User: The target is a bacterial Pleckstrin homology domain-containing protein from Bacillaceae: MSLILKQPYVKVFREINGIEQKYIENVYYLYLYETKIVSPYKTYKLKDVFDVSYRKTSSNKYGTLYLHTNEGVFPFQVHSSPELFIQSVKQLQQY

The starting design is a 91-residue minibinder: SEEEARAEIELAEDGVFRIYISPEISDEEAERLARLLLRIARAYMPEPRVEVYFFESGEPFLRGSAEEVLRSFPERYRRERRRALARRRRQ

Computed backbone of the complex, before any changes:
Amino acid sequence: MSLILKQPYVKVFREINGIEQKYIENVYYLYLYETKIVSPYKTYKLKDVFDVSYRKTSSNKYGTLYLHTNEGVFPFQVHSSPELFIQSVKQLQQY
Amino acid sequence: SEEEARAEIELAEDGVFRIYISPEISDEEAERLARLLLRIARAYMPEPRVEVYFFESGEPFLRGSAEEVLRSFPERYRRERRRALARRRRQ
Repeated sequence: MSLILKQPYVKVFREINGIEQKYIENVYYLYLYETKIVSPYKTYKLKDVFDVSYRKTSSNKYGTLYLHTNEGVFPFQVHSSPELFIQSVKQLQQY
Repeated sequence: SEEEARAEIELAEDGVFRIYISPEISDEEAERLARLLLRIARAYMPEPRVEVYFFESGEPFLRGSAEEVLRSFPERYRRERRRALARRRRQ
């Protein structure tokens, strides 16, 4: 089993420091392997992923990558369209 | 060994696909992975330009069209992996 690519995604946190609020962006990765996708919190077997989609609105800084799985739909905020990740998943599922 | 990063693909800002591959895997596994990653590149665009690197190398050991890279990969990987392994040991 080999790593194919890694897809960066972000989580935005609101930090309250006394009376100040600011938004902090932490970068994480979806690691795509030949048979699975791995996040810091969960492993998604590719056989259990039915679709991978992307949605972006002009009013949002981030687009959203969705993993459609047998356990539900899982969203990931991304800075730019994850087209290579989506195509890679499709190619791995046909293989 | 299945959990280690052995190959990776990215599409660079200049429109070139960069494939990174481990010099520490078998010739058969390396060729299998190269074939898979080139298939991904071809599925993404019709005539991809490709550069192949060993991980952490600053220079590709193979470049060309997907077809040229696929044809040359077995012999070039075998020849160049020895140098790549030597460089890693000096670090």

Where do they meet?

Reply: The binder's first strand pairs with the target's N-terminal strand through a backbone hydrogen bond from binder I9 to target I4. Its first helix lies against target S2, I4 and E34 and the helix spanning target E83 to L92. All structures and effects here come from computation, with nothing measured in an experiment.

User: The first step makes the binder substitutions R6Y and L36R. Loop residue R6 hydrogen-bonds to the backbone of target M1, and L36, in the first helix, rests against target E34 and L92. What happens?

Reply: Predicted affinity is lower, so the start remains the parent, meaning the best design so far. Y6 makes a backbone hydrogen bond with target S2, and R36 adds a salt bridge to target E34. A charge beside nonpolar target L92 may be costly, though either substitution could be responsible.

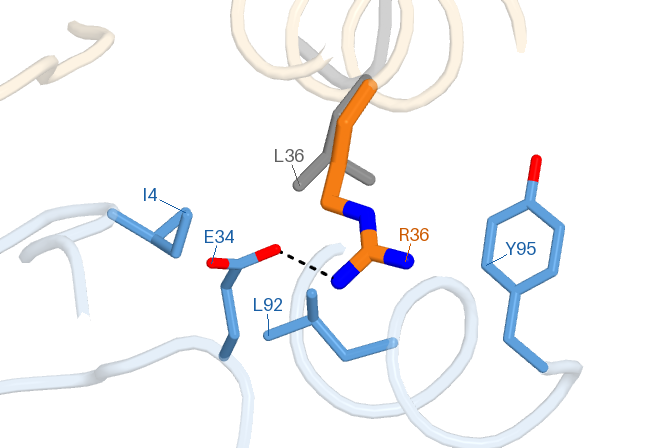
L36R is shown with target I4, E34, L92 and Y95, with the old side chain gray, the new one orange and target residues blue. These views use one predicted model apiece and draw its polar contacts as dashes; the text follows the consensus of the predictions, so the two can differ.

User: What about E2M with I40N? Loop residue E2 grazes target M1, while helix residue I40 sits against target S88 and Q91.

Reply: The variant ranks far lower and has no reliable placement on the target. Polar asparagine probably serves poorly where isoleucine fills the space between the helices.

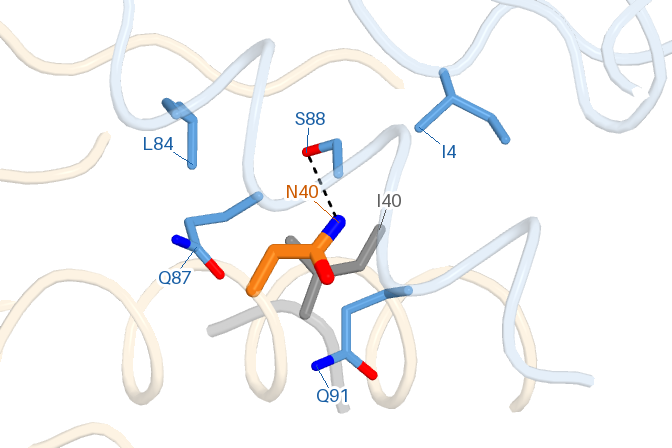
I40N is shown among target I4, L84, Q87, S88 and Q91.

User: And E8R with L37R? Strand residue E8 skims target L3 through K6, and helix residue L37 contacts target I4.

Reply: These are predicted to diminish binding sharply, leaving the complex's arrangement uncertain. Burying arginine against hydrophobic target I4 is a plausible cause.

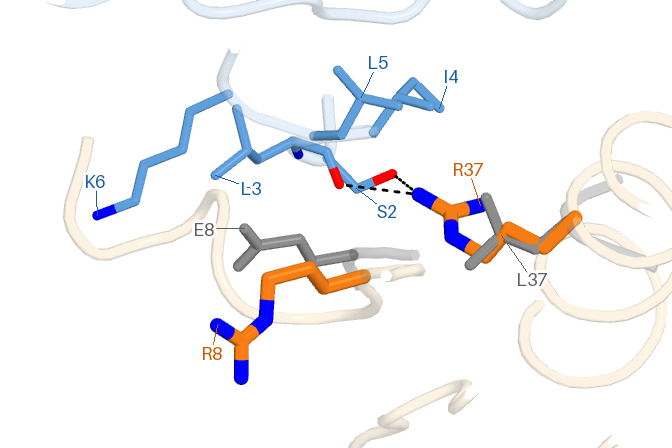
L37R and E8R appear beside target S2 through K6.

User: I21L is in the second strand and E80R in the second helix. Neither original residue consistently reaches the target. What is the result?

Reply: The ranking is about level, and the parent stays. Neither new side chain engages the target, and binder R6 loses its contacts with target M1, suggesting that those are dispensable.

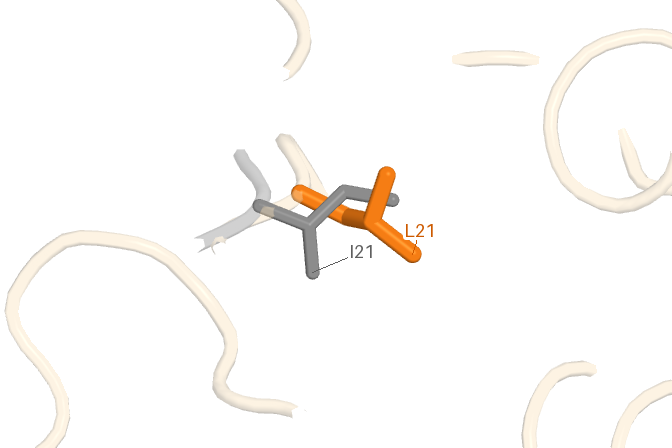
I21L is shown with no target residue nearby.

User: Now I40N comes with Y44L. I40 meets target S88 and Q91, and Y44, one turn along, covers target E83, L84 and Q87.

Reply: Predicted affinity is far lower, and no trustworthy complex emerges. Both substitutions probably weaken packing against the target helix, but leucine's share is unknown.

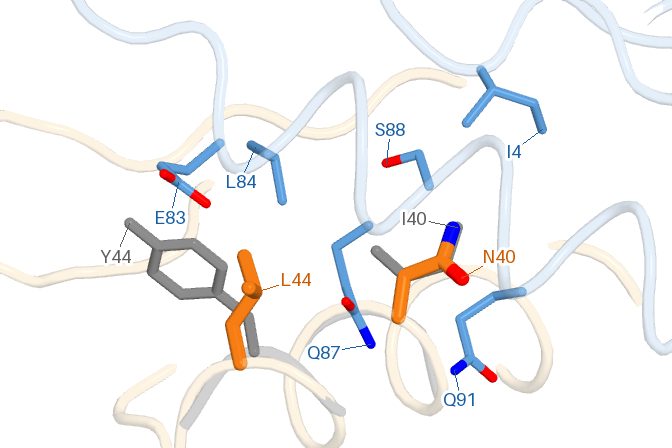
I40N and Y44L are laid onto the parent's pose beside target E83, L84, Q87, S88 and Q91.

User: How about S1K with A43T? S1 has no stable contact, and helix residue A43 meets target Q87 and Q91.

Reply: This step ranks lower. K1 stays free, T43 retains only target Q91, and binder R6 loses its hydrogen bond to target M1. Branched threonine may fit awkwardly where the helices approach closely.

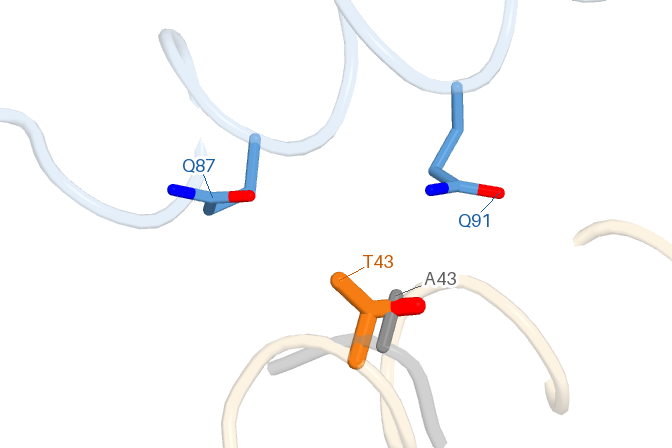
A43T is shown with target Q87 and Q91.

User: What do R6E and E8M do? R6 bonds to target M1, and E8 brushes the target strand.

Reply: They are predicted to boost binding, and both enter the parent. E6 hydrogen-bonds to target S2, while M8 lies against target L3 and I4. Flexible, nonpolar methionine probably covers that patch better than glutamate, although the two contributions are not separated.

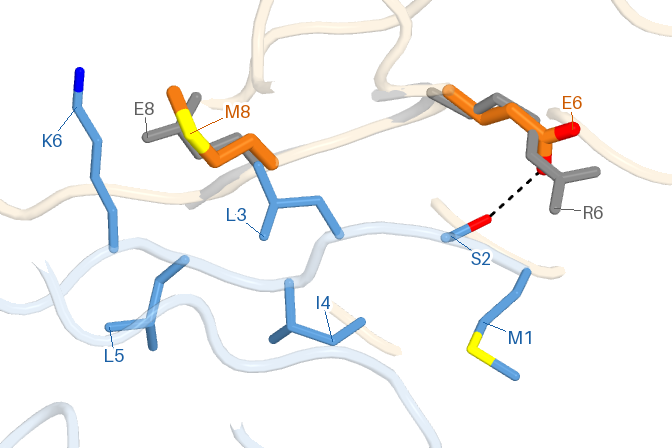
E8M and R6E appear along target M1 through K6.

User: Next come E10Q and L36F. Strand residue E10 lightly touches target L84, and L36 contacts target E34 and L92.

Reply: Predicted affinity is lower. Q10 remains marginal, while F36 meets target I4, Q91 and L92. The binder's N-terminus gains contacts with target Y31 and Y33, but binder I9 loses target L5. The larger ring may nudge the strands out of their best fit.

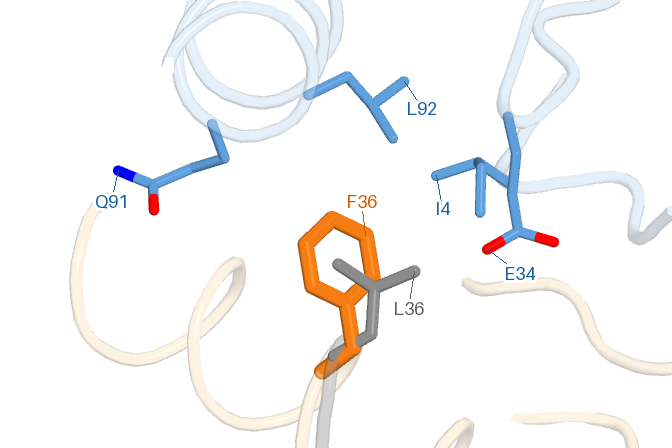
L36F is shown with target I4, E34, Q91 and L92.

User: What about A5G and I40K? Loop residue A5 touches target L3, and I40 meets target S88 and Q91.

Reply: The pair ranks far lower, with no dependable bound arrangement. As with I40N, a polar group probably lands where nonpolar packing is needed. Glycine may also loosen the loop.

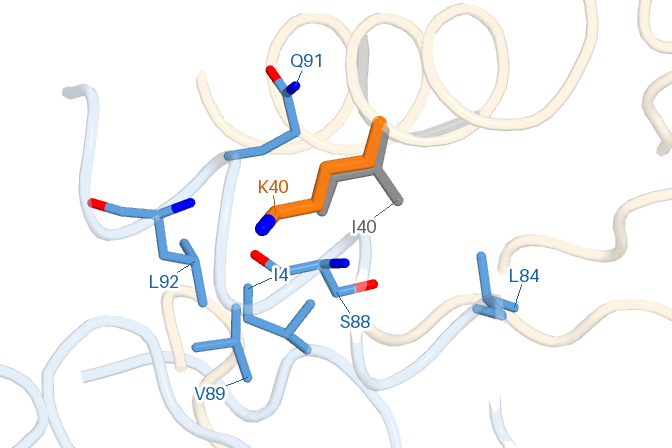
I40K is laid onto the parent's pose among target I4, L84, S88, V89, Q91 and L92.

User: And M8F with L36A? M8 lies on target L3 and I4, and L36 on target E34 and L92.

Reply: They are predicted to diminish binding greatly. F8 additionally reaches target L5, but A36 falls out of contact, and binder R39 loses a hydrogen bond to target Q91. Alanine probably leaves a gap beside target L92.

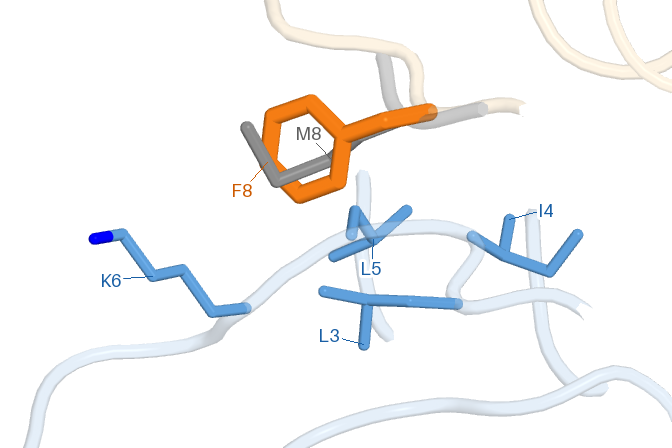
M8F is shown along target L3 through K6.

User: E29K and L33E both sit in the first helix. E29 has no lasting contact, and L33 rests on target S2. How do they fare?

Reply: The variant ranks lower. K29 grazes target M1, and E33 hydrogen-bonds to target S2 but approaches target E34, whose salt bridge with binder R32 disappears. Repulsion between the glutamates is a likely cost.

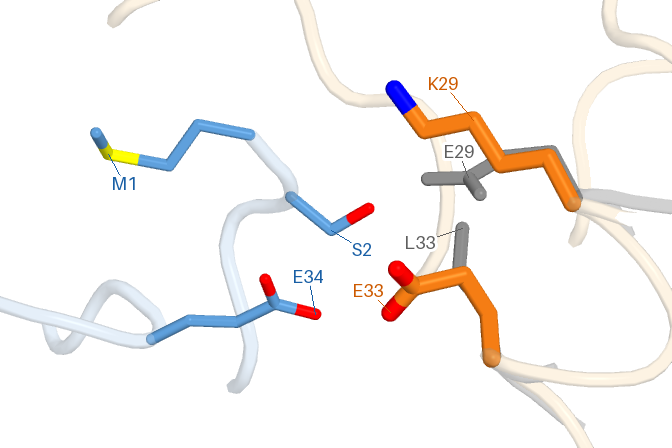
L33E and E29K appear with target M1, S2 and E34.

User: What of F17L and Y53W? F17, in the second strand, meets target L84, while Y53, in the third, has no regular target partner.

Reply: Predicted affinity is far higher, and both join the parent. L17 still meets target L84, W53 stays off the target, and binder A43 loses target Q87. The contacts do not explain the gain; leucine may fit better, or tryptophan may support the fold.

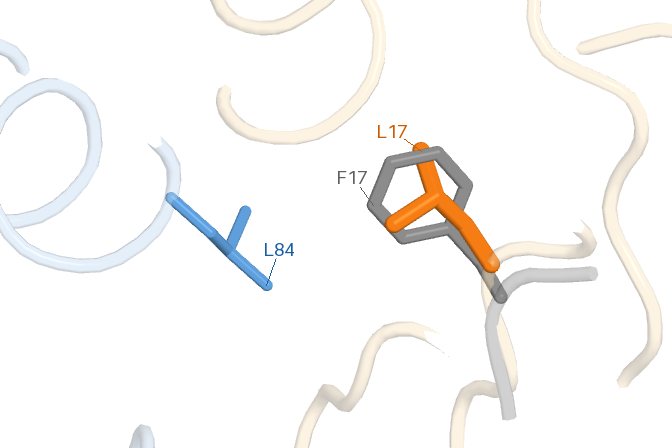
F17L is shown with target L84.

User: Next are E2W and M8W. E2 now skims target Y31, and M8 covers target L3 and I4.

Reply: This step ranks lower. W2 settles against target Y31, and W8 keeps methionine's partners, so the contacts offer no clear reason.

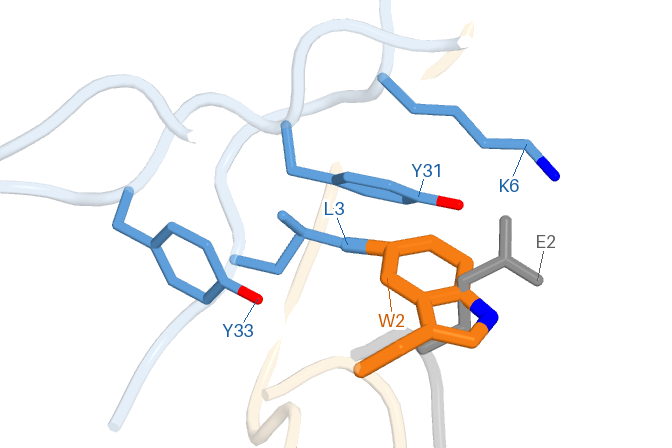
E2W is shown with target L3, K6, Y31 and Y33.

User: E6R and M8E restore the starting residues. E6 now grazes target S2, and M8 contacts target L3 and I4. What follows?

Reply: The reversal is predicted to diminish binding. Both restored residues only brush the target, and binder A7 loses its backbone hydrogen bond to target S2. This agrees with the earlier gain and again suggests that methionine suits the nonpolar patch.

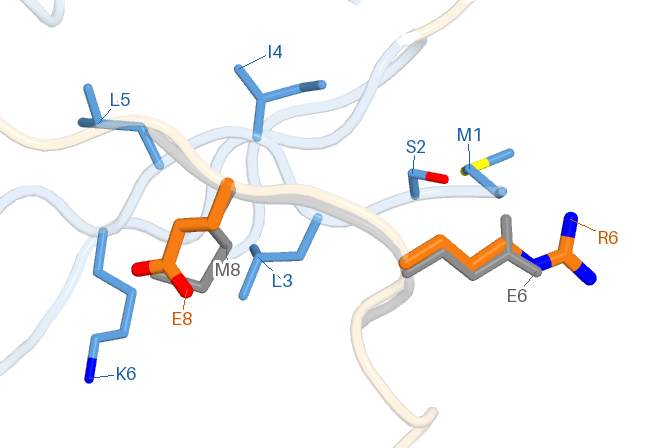
M8E and E6R appear along target M1 through K6.

User: How about E6Q with A7F? E6 skims target S2, to which strand residue A7 makes a backbone hydrogen bond.

Reply: Predicted affinity is much lower. Both new residues press against target S2, and F7 also reaches target I4, but the hydrogen bond goes, and binder L17 loses target L84. The bulky ring may wedge the partners apart.

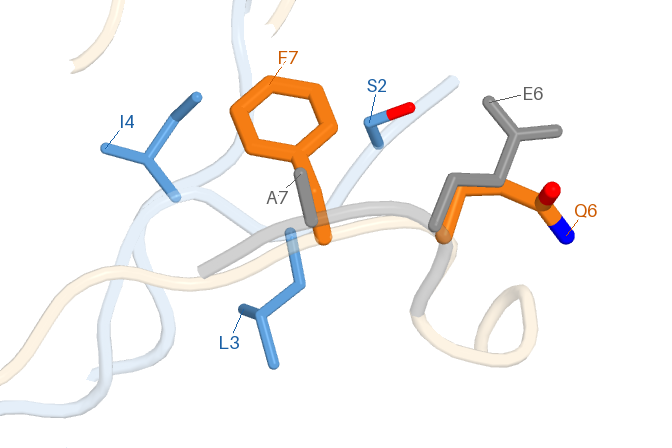
A7F and E6Q are shown with target S2, L3 and I4.

User: And E2D with L17Q? E2 lightly touches target Y31, and L17 sits against target L84.

Reply: The pair ranks far lower. D2 loses contact, Q17 hardly reaches target L84, and target S2 hydrogen-bonds to binder E6 instead of A7. Polar glutamine is probably a poor partner for the target's leucine.

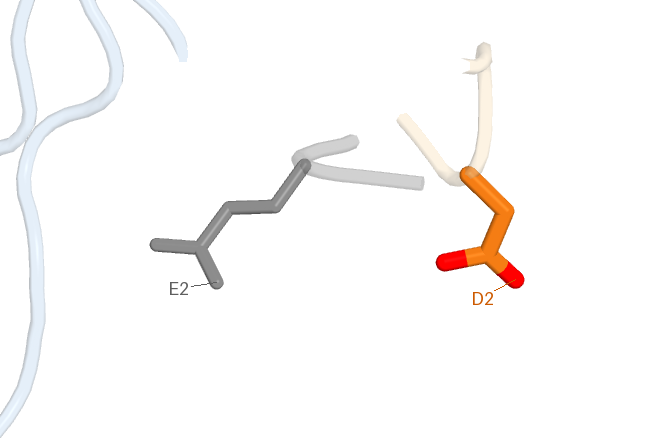
E2D is shown with the parent laid onto the new pose and no target residue nearby.

User: What do S1R and R39N do? S1 brushes target Y33, while helix residue R39 hydrogen-bonds to the backbone and side chain of target Q91 and leans on target Y95.

Reply: They are predicted to diminish binding. R1 makes no stable contact, and N39 merely grazes target Q91. Asparagine seems too short to replace arginine's bonds.

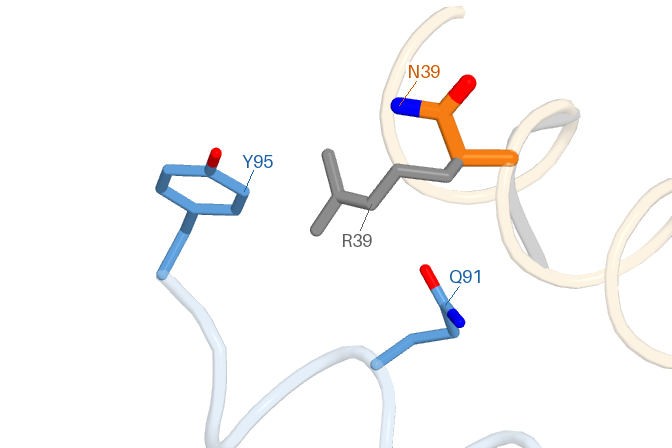
R39N is shown with target Q91 and Y95.

User: Then L33V and A43E? L33 contacts target S2, and A43 contacts target Q91.

Reply: Predicted affinity is far lower. V33 scarcely reaches target S2, E43 meets target Q87 and Q91, and binder A7 loses its hydrogen bond. Glutamate, like threonine, may crowd the helices, while valine may be too short.

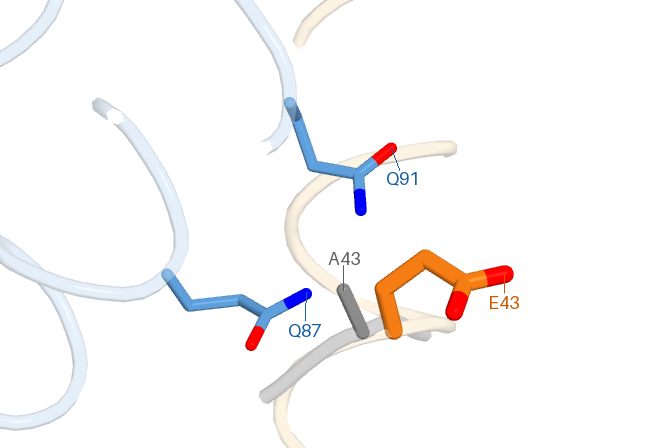
A43E is shown with target Q87 and Q91.

User: A34I is in the first helix and V69I in the second. Neither original residue consistently reaches the target. What happens?

Reply: The variant ranks higher and becomes the parent. Neither isoleucine engages the target, so contacts do not explain it. Fuller packing within the binder may steady its fold.

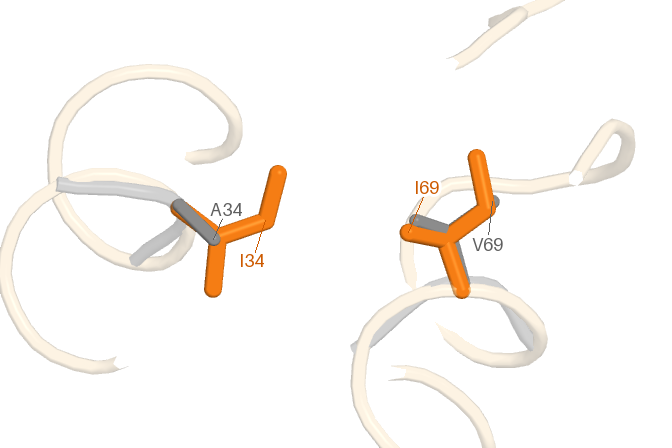
A34I and V69I are shown with no target residue nearby.

User: Which design is best overall?

Reply: The one carrying R6E, E8M, F17L, A34I, Y53W and V69I ranks far higher than the start, with a confidently predicted interface: SEEEAEAMIELAEDGVLRIYISPEISDEEAERLIRLLLRIARAYMPEPRVEVWFFESGEPFLRGSAEEILRSFPERYRRERRRALARRRRQ

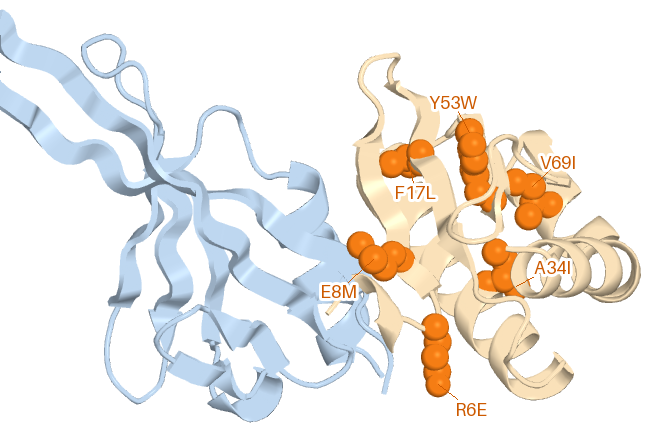
The final complex has the target pale blue, the binder pale orange and the side chains that differ from the start as orange spheres.

User: What does this target want from a binder?

Reply: The predictions favor a strand paired with target I4 through binder I9, with small A7 and flexible, nonpolar M8 beside it and E6 near target S2. They favor an aliphatic center, with binder L37 on target I4, L36 on L92, I40 on S88 and Q91, and L17 on L84. Around it, binder L33 covers target S2, Y44 covers E83 and L84, and the long arginines R32 and R39 bond to target E34 and Q91, while binder position 43 stays small. Larger nonpolar residues away from the interface may help too.

The predictions disfavor polar or charged side chains at binder positions 17, 37 and 40, an acid near target E34, extra bulk at binder 7 or 43, and every replacement tried for L36. Because the substitutions come in pairs, each single-position preference remains an inference.